# A nanobody against a DUF1367 family protein

A tryptophan in a loop is the landmark of this site on a DUF1367 family protein. Around it lie helices bearing acidic and greasy side chains, a long loop rich in lysine and arginine, and a patch of strands.

The target sequence: MGLTFPRNPKFHRRFFALLDVGFDAWEPNRKRKSYKGREMVKNRDQFREDVIILAGHYEQTFDLKGRMVIRAKSIKFARMDDVQFERLYQDVIAVLLREVCVHYKDRAELDDTVDRILGFAS

The starting nanobody: QVQLVESGGGLVQPGGSLRLSCAASRSLSSFFLVGWYRQAPGKERESVASHLKLGGTFYADSVKGRFTISRDNAKNTVYLQMNSLKPEDTAVYYCTTRLYGTTEHSWGQGTQVTVSS

Predicted structure:
Amino acid sequence: MGLTFPRNPKFHRRFFALLDVGFDAWEPNRKRKSYKGREMVKNRDQFREDVIILAGHYEQTFDLKGRMVIRAKSIKFARMDDVQFERLYQDVIAVLLREVCVHYKDRAELDDTVDRILGFAS
Amino acid sequence: QVQLVESGGGLVQPGGSLRLSCAASRSLSSFFLVGWYRQAPGKERESVASHLKLGGTFYADSVKGRFTISRDNAKNTVYLQMNSLKPEDTAVYYCTTRLYGTTEHSWGQGTQVTVSS
């Protein structure tokens, strides 16, 4: 990421901790545990991008062959205030609770998990 | 893997319309996106239209305004309405989908669309 402005390391760290909680909780192969066979391989970078896109933070672009590609927008953490960041963060929480983190009761439980992880990293 | 079965292809005159259907063997709600690709003889497969789970739709410039993608989650079916067809739309059309957080697509067998004057 080629940013020319100071980054906001607090927002960046919190945001990606949330995505990592989601990735670690995601079990795409759950229904396949009854037999030995080829499992789907989780890809952390693709998961992060997919969640950001589903949270509404995307753009249409084109690859070198002119094919349409949908990509996550770059997130400018250094230019966000607390309100803008909280909105993005809550949009991502909503995606994770709906699509991935089915064992979590509500937003507060997921947010508490992220806070505990950040406490260990602080 | 999900099984995808396309139907609705055929021979049509320029200016005509076709509606392609893609029936999925499991709920579409599990997938990040569903879409249509096409491949003409001697050309690479190209994206035509995509439908994100949350309602976003995207189209190649060459079909924008003429083609409409839609989905029916209750029937696990994706549609491509193709209007104002042109000879350059002639191709095999493939339905595709992908799970969240994976890179592998599932593809159907394809259905031939031929636009001939």

Numbering runs sequentially along each chain. Every structure and outcome here is computed, with nothing measured at the bench.

At the outset, the binder's CDR3 loop lays Tyr100 against that tryptophan, the target's Trp26. Phe32 in CDR1 rests on a target helix, and Phe58 in CDR2 covers the strands. Each mutant is compared with the incumbent, the best design so far. Swaps always name binder residues.

## CDR3 and the target's loops

What happens with tyrosine in place of Leu54, alanine in place of Tyr100 and threonine in place of Gly101? The mutant ranks worse. It cannot be placed reliably, so only the old contacts offer clues. Alanine removes the ring that meets the target's Trp26, and threonine may crowd a backbone that hydrogen-bonds to the target's Asn43 and Asp50.

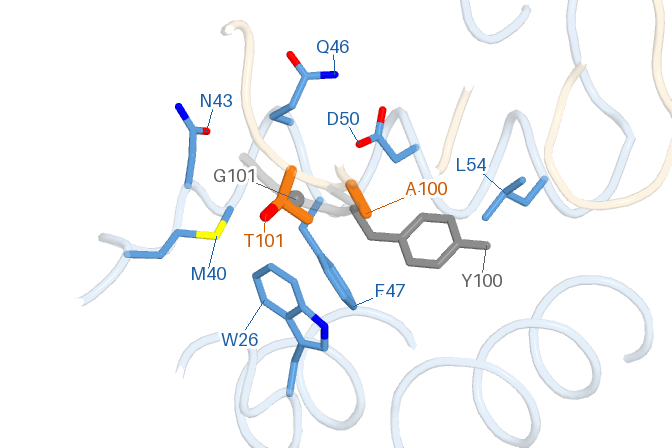
Threonine at 101 and alanine at 100 near the target's Trp26, Asn43 and Asp50, with old side chains gray, new ones orange and target residues blue. Each close-up shows one of several predicted models, with close polar atoms joined by dashes; the text counts only contacts that most of the models share.

What about phenylalanine in place of Tyr59 and tyrosine in place of Thr102? Predicted affinity is far higher, and this becomes the incumbent. Threonine reached only the target's Met40, whereas the ring spreads across Pro28, Met40, Val41 and Lys42. Position 59 only grazes the target either way, so the broader cover at 102 is the likelier cause.

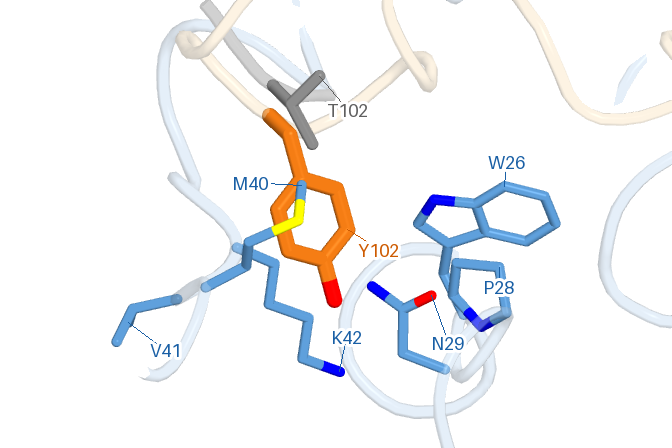
Tyrosine in place of Thr102, beside the target's Pro28, Met40, Val41 and Lys42.

Suppose we put asparagine in place of Phe32, lysine in place of Tyr100 and arginine in place of Tyr102? Computed binding goes down sharply, and no dependable pose emerges. Three contacting rings give way to polar side chains, which presumably suit surfaces such as the target's Ile53, Leu54 and Met40 poorly.

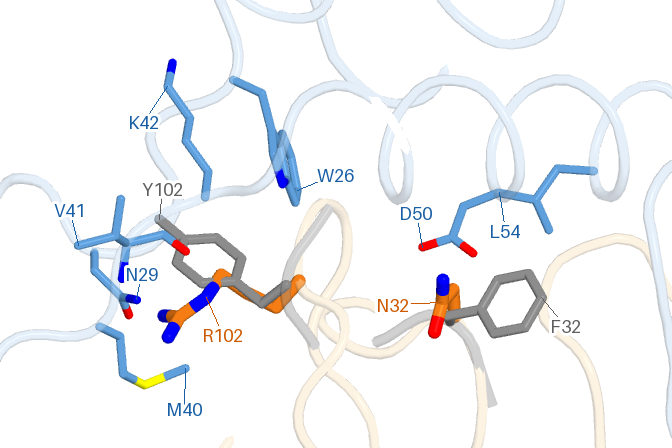
Arginine at 102 and asparagine at 32, laid onto the incumbent's pose near the target's Met40 and Leu54.

How does the binder fare with arginine in place of Leu54, tryptophan in place of Leu99, histidine in place of Tyr100 and valine in place of Tyr102? It ranks worse. The arginine forms a salt bridge with the target's Glu99, and the tryptophan finds Met40. However, histidine loses the backbone hydrogen bond to the target's Trp26, and valine keeps only Met40 of the loop surface that tyrosine covered.

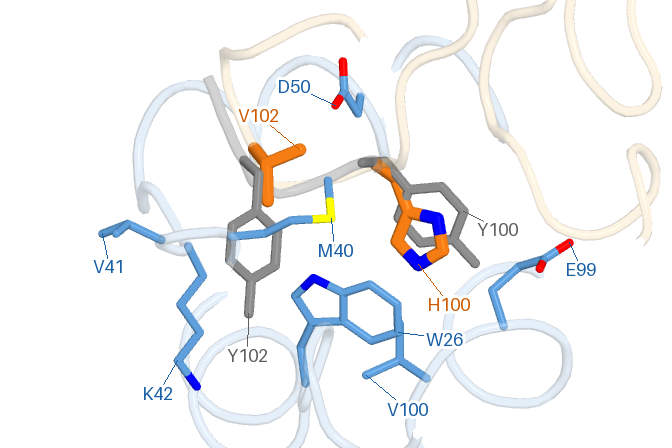
Valine at 102 and histidine at 100, near the target's Trp26, Met40 and Asp50.

And leucine in place of both Phe58 and Tyr102, with glutamine in place of Glu104? This is predicted to be very harmful, and the binding mode becomes uncertain. Glu104 hardly met the target, so suspicion falls on the lost rings, one over the strands and one over the loops.

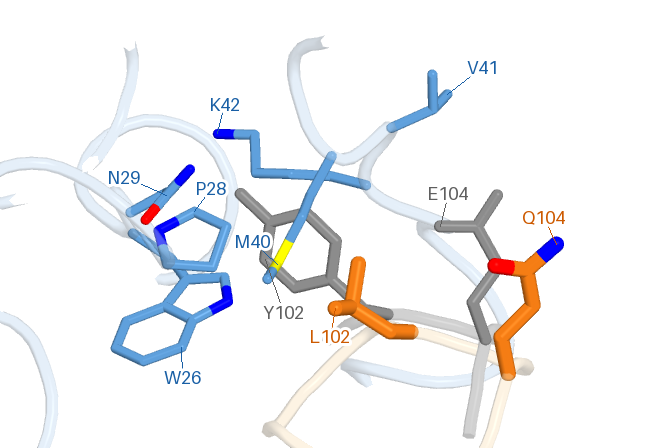
Leucine at 102 and glutamine at 104, with the target's Pro28, Met40 and Lys42.

What follows from tyrosine in place of Ser30, asparagine in place of Phe59 and tryptophan in place of Tyr102? Predicted affinity is much lower, with no trustworthy structure to inspect. Ser30 sat against the target's Trp26, so extra bulk there or at 102 may be hard to fit.

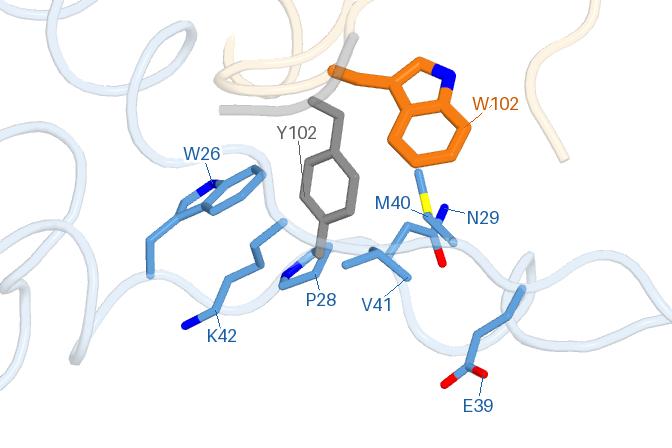
Tryptophan in place of Tyr102, near the target's Trp26, Pro28 and Met40.

Where do we land with valine in place of Ser29, leucine in place of Phe59 and histidine in place of Thr103? Computed binding goes down. Threonine nestled against the target's Asn43 and Gln46, while histidine merely brushes Gln46. Positions 29 and 59 contribute little contact before or after. Tyr102 gains neighbours, but the binder's Phe58 loses the target's Met68.

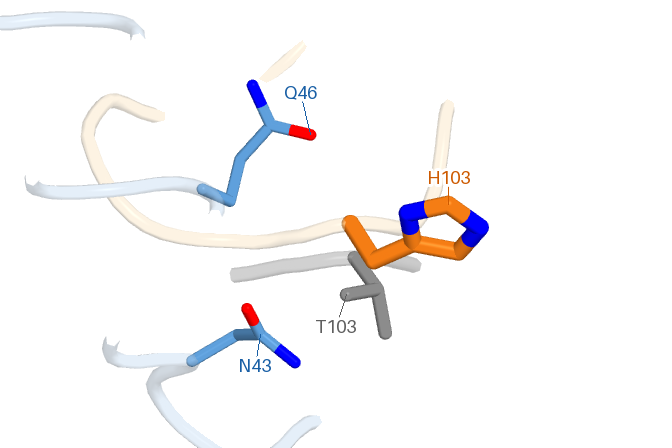
Histidine in place of Thr103, beside the target's Asn43 and Gln46.

## The strand patch

What do you expect from aspartate in place of Arg26, threonine in place of Ser30, and leucine in place of both Phe58 and Glu104? The mutant ranks far worse and has no convincing placement. Phe58 made the broadest contact of the four, spanning the target's Tyr58, Gln60, Met68 and Ile70. Leucine may be too small for that patch, though it is never tested alone.

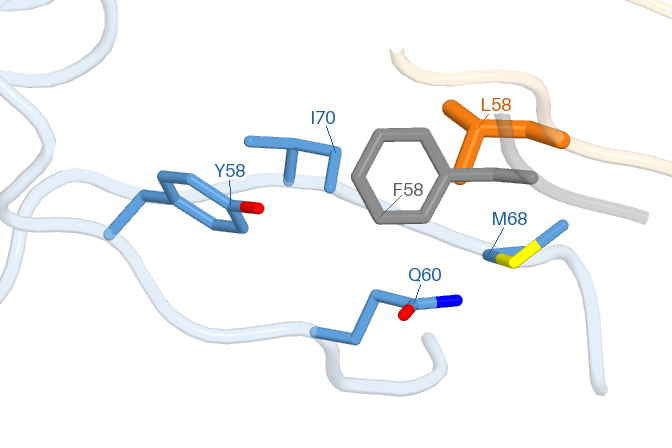
Leucine in place of Phe58, facing the target's Tyr58, Gln60, Met68 and Ile70.

How about serine in place of Arg26 and tyrosine in place of Phe58? The pair is predicted to impair binding. Serine gives up a faint contact with the target's loop. The new ring keeps the target's Gln60, Met68 and Ile70 but loses its Tyr58, suggesting that a hydroxyl sits awkwardly on this largely nonpolar patch.

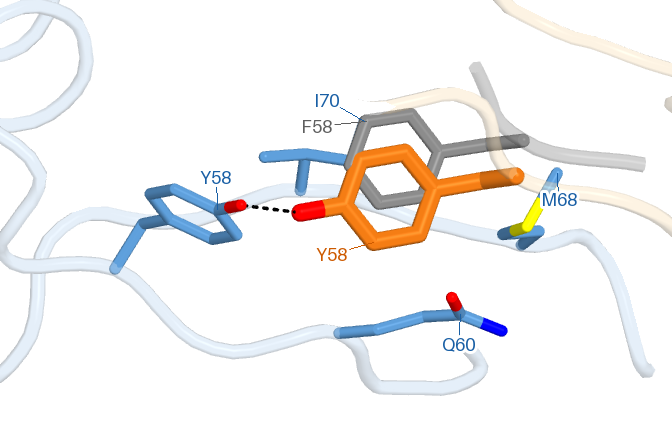
Tyrosine in place of Phe58, among the target's Tyr58, Gln60, Met68 and Ile70.

## The helices and neighbouring loops

What comes of arginine in place of Lys53 and valine in place of Tyr102? Predicted affinity is lower. Arginine preserves the salt bridge to the target's Glu99, but valine again touches only Met40, surrendering Pro28, Val41 and Lys42. The shrunken footprint is the more plausible cause.

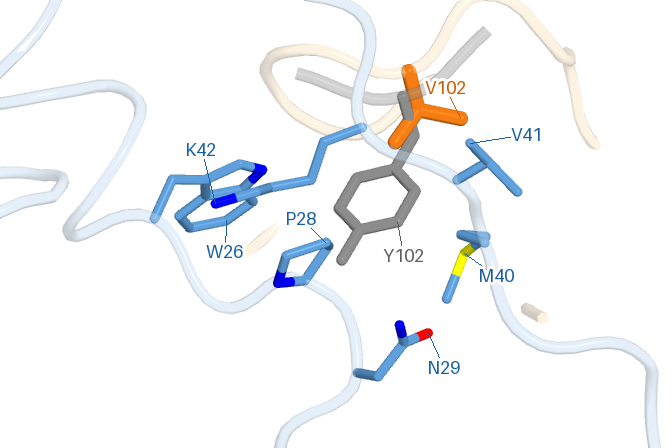
Valine in place of Tyr102, with the target's Pro28, Met40, Val41 and Lys42.

What if we take valine in place of Leu28, arginine in place of Lys53, asparagine in place of Leu54 and tyrosine in place of Leu99? This ranks worse. Position 28 stays off the target and the salt bridge at 53 holds. Asparagine hydrogen-bonds to the backbone of the target's Leu54 but loses its Arg98. The new tyrosine leaves the target's Pro28, and the binder's Tyr100 loses its hydrogen bond to Trp26. No single cause stands out.

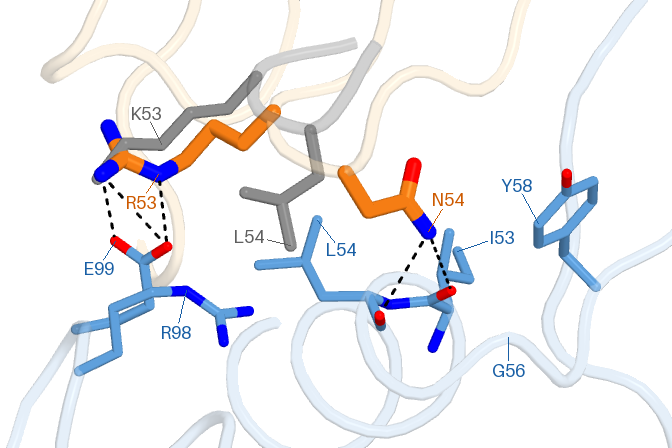
Asparagine at 54 and arginine at 53, near the target's Leu54, Arg98 and Glu99.

Now, leucine in place of Ser30, serine in place of both Phe32 and Phe59, and asparagine in place of Tyr100? Computed binding falls steeply, leaving the pose in doubt. Phe32 and Tyr100 both leaned on the target's Leu54, and small polar replacements probably leave that greasy surface bare.

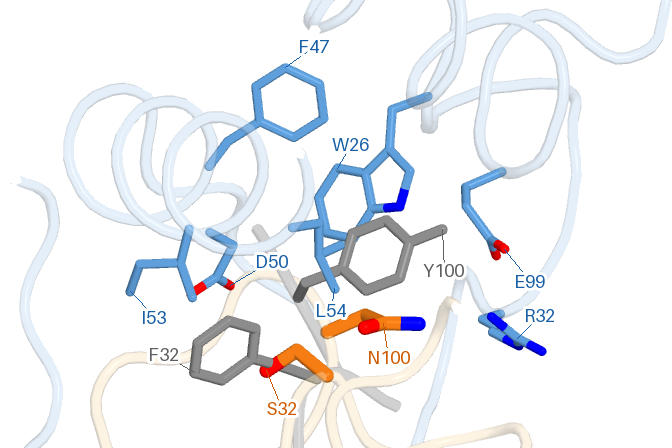
Asparagine at 100 and serine at 32, near the target's Trp26, Ile53 and Leu54.

What is the effect of methionine in place of Lys53 and glutamine in place of Gly101? It is predicted to be very harmful, and the complex cannot be modelled with confidence. Methionine has no charge to pair with the target's Glu99. Glutamine, like threonine earlier, adds a side chain where the binder's backbone runs close to the target's Asn43 and Asp50.

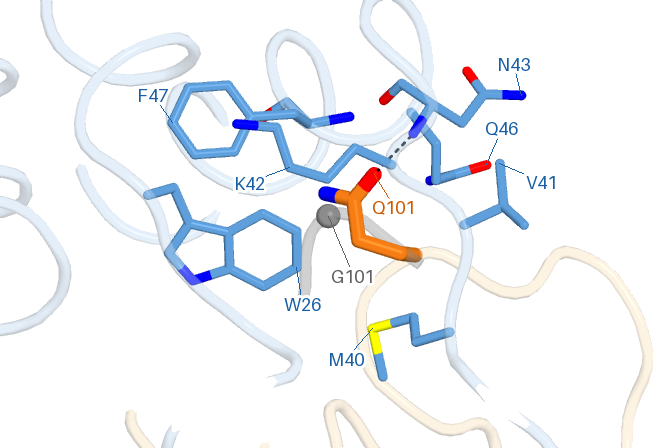
Glutamine in place of Gly101, near the target's Asn43, Gln46 and Phe47.

And isoleucine in place of Phe32 with tyrosine in place of Thr103? Predicted affinity is lower. Isoleucine still meets the target's Asp50, Ile53 and Leu54, and the tyrosine even adds a hydrogen bond to Asn43. These contacts do not explain the drop, although the binder's Tyr100 does lose its bond to Trp26.

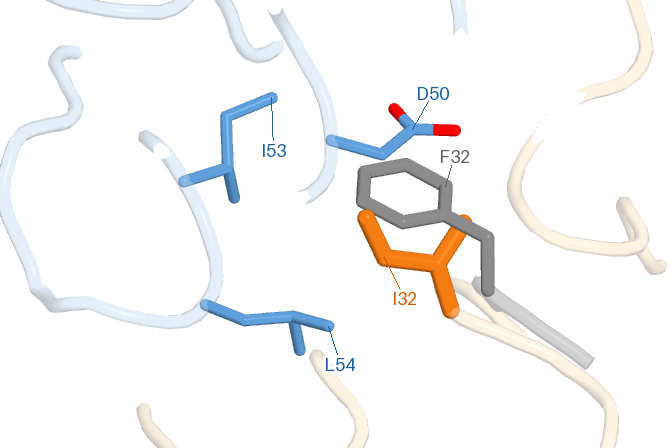
Isoleucine in place of Phe32, against the target's Asp50, Ile53 and Leu54.

What happens with alanine in place of Ser50, arginine in place of Leu54, threonine in place of Arg98 and proline in place of Thr103? The mutant ranks far worse, with no reliable pose. Threonine cannot make the salt bridge from the binder's Arg98 to the target's Asp50, and proline may distort CDR3 beside the target's Asn43.

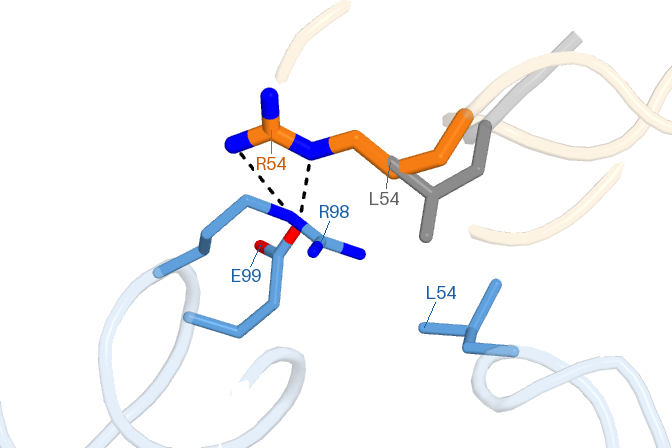
Arginine in place of Leu54, near the target's Leu54, Arg98 and Glu99.

What about tyrosine in place of both Leu99 and His105, with leucine in place of Tyr100? Computed binding goes up greatly, giving a new incumbent. Leucine keeps the backbone hydrogen bond and side-chain contact with the target's Trp26, and trades Leu54 for Phe47 and Asp50. Tyr99 settles on the target's Met40, while 105 stays clear of the target. A snug nonpolar fit at 100 may matter more than a ring, though no mutant isolates that swap.

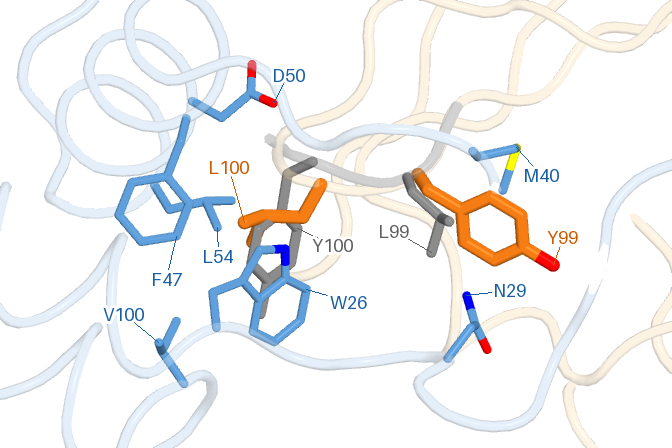
Leucine at 100 and tyrosine at 99, near the target's Trp26, Met40 and Phe47.

Where does isoleucine in place of Phe32, with aspartate in place of Tyr102, take us? Predicted affinity is far lower. The pose shifts, and aspartate abandons the target's loops to hover near Gln46 and the like-charged Asp50. Isoleucine loses the target's Ile53, and the binder's Gly101 loses its bond to Asn43, which suggests that Tyr102 helps seat CDR3.

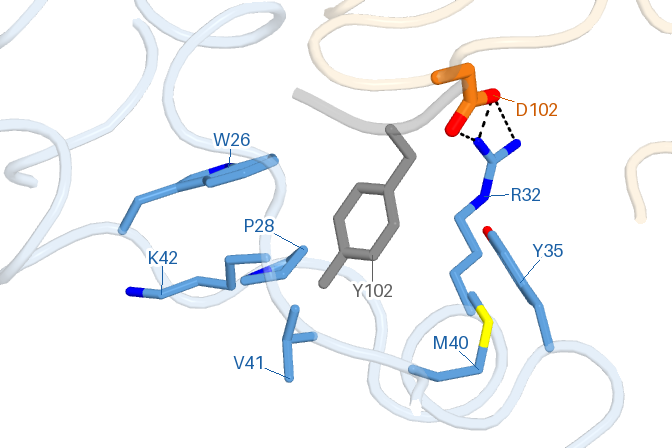
Aspartate in place of Tyr102, with the target's Met40, Val41 and Lys42.

Suppose we have isoleucine in place of Leu52, arginine in place of Leu54, alanine in place of Gly56 and tyrosine in place of Phe59? The set is predicted to improve binding and becomes the incumbent. Where leucine touched the target's Leu54, arginine lies along its Arg98 and bridges to Glu99, perhaps offsetting the nearby like charge. Position 52 only skims the target, 56 stays clear, and 59 keeps a backbone bond to Gln60. Elsewhere, the binder's Tyr99 gains a hydrogen bond to Arg32. Arginine at 54 also appeared in two losing mutants, so its value may depend on its company.

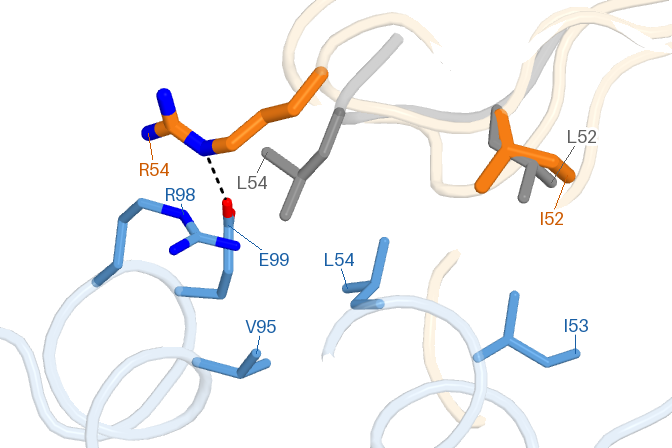
Arginine at 54 and isoleucine at 52, near the target's Ile53, Arg98 and Glu99.

What of aspartate in place of Ile52, leucine in place of Lys53, proline in place of Arg98 and phenylalanine in place of Tyr102? This ranks far worse, and its placement is unresolved. The swaps remove the charges that paired with the target's Glu99 and Asp50 from positions 53 and 98, along with the hydroxyl at 102 that likely supplied a hydrogen bond to Glu27.

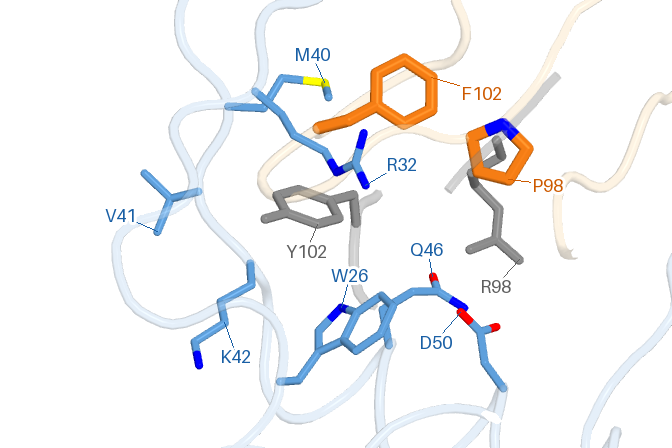
Phenylalanine at 102 and proline at 98, laid onto the incumbent's pose near the target's Met40 and Asp50.

## What this target asks of a binder

The best design carries Ile52, Arg54, Ala56, Tyr99, Leu100, Tyr102 and Tyr105, with position 59 back to tyrosine. It ranks far better than the start, and its interface is predicted with confidence.

Its sequence: QVQLVESGGGLVQPGGSLRLSCAASRSLSSFFLVGWYRQAPGKERESVASHIKRGATFYADSVKGRFTISRDNAKNTVYLQMNSLKPEDTAVYYCTTRYLGYTEYSWGQGTQVTVSS

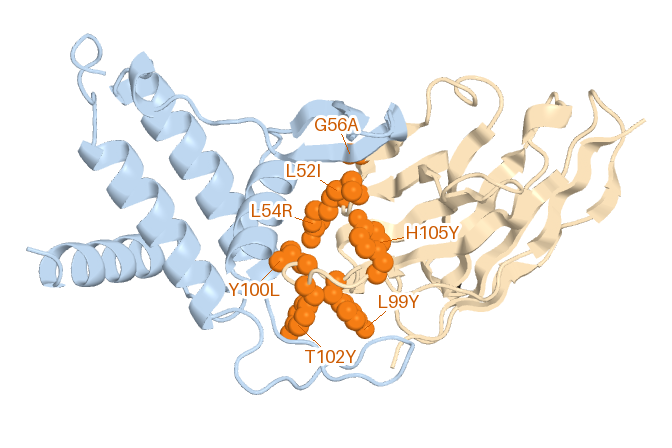
The final complex, with the target pale blue, the binder pale orange and side chains that differ from the start as orange spheres.

The predictions favor a CDR3 with tyrosine at 102 over the target's Met40, Val41 and Lys42, leucine at 100 against Trp26 and Phe47, and tyrosine at 99 by Arg32. Glycine at 101 allows close backbone bonding, and compact threonine suits 103. They also favor phenylalanine at binder positions 32 and 58, covering the helix and strands, and positive charges facing the target's acids: the binder's Arg98 toward Asp50, and its Lys53 and Arg54 toward Glu99.

Avoid small or charged replacements at 102, polar ones at 32 and 100, side chains at 101, proline in CDR3 and the loss of salt bridges. Since every mutant combines several swaps, each of these preferences remains an inference.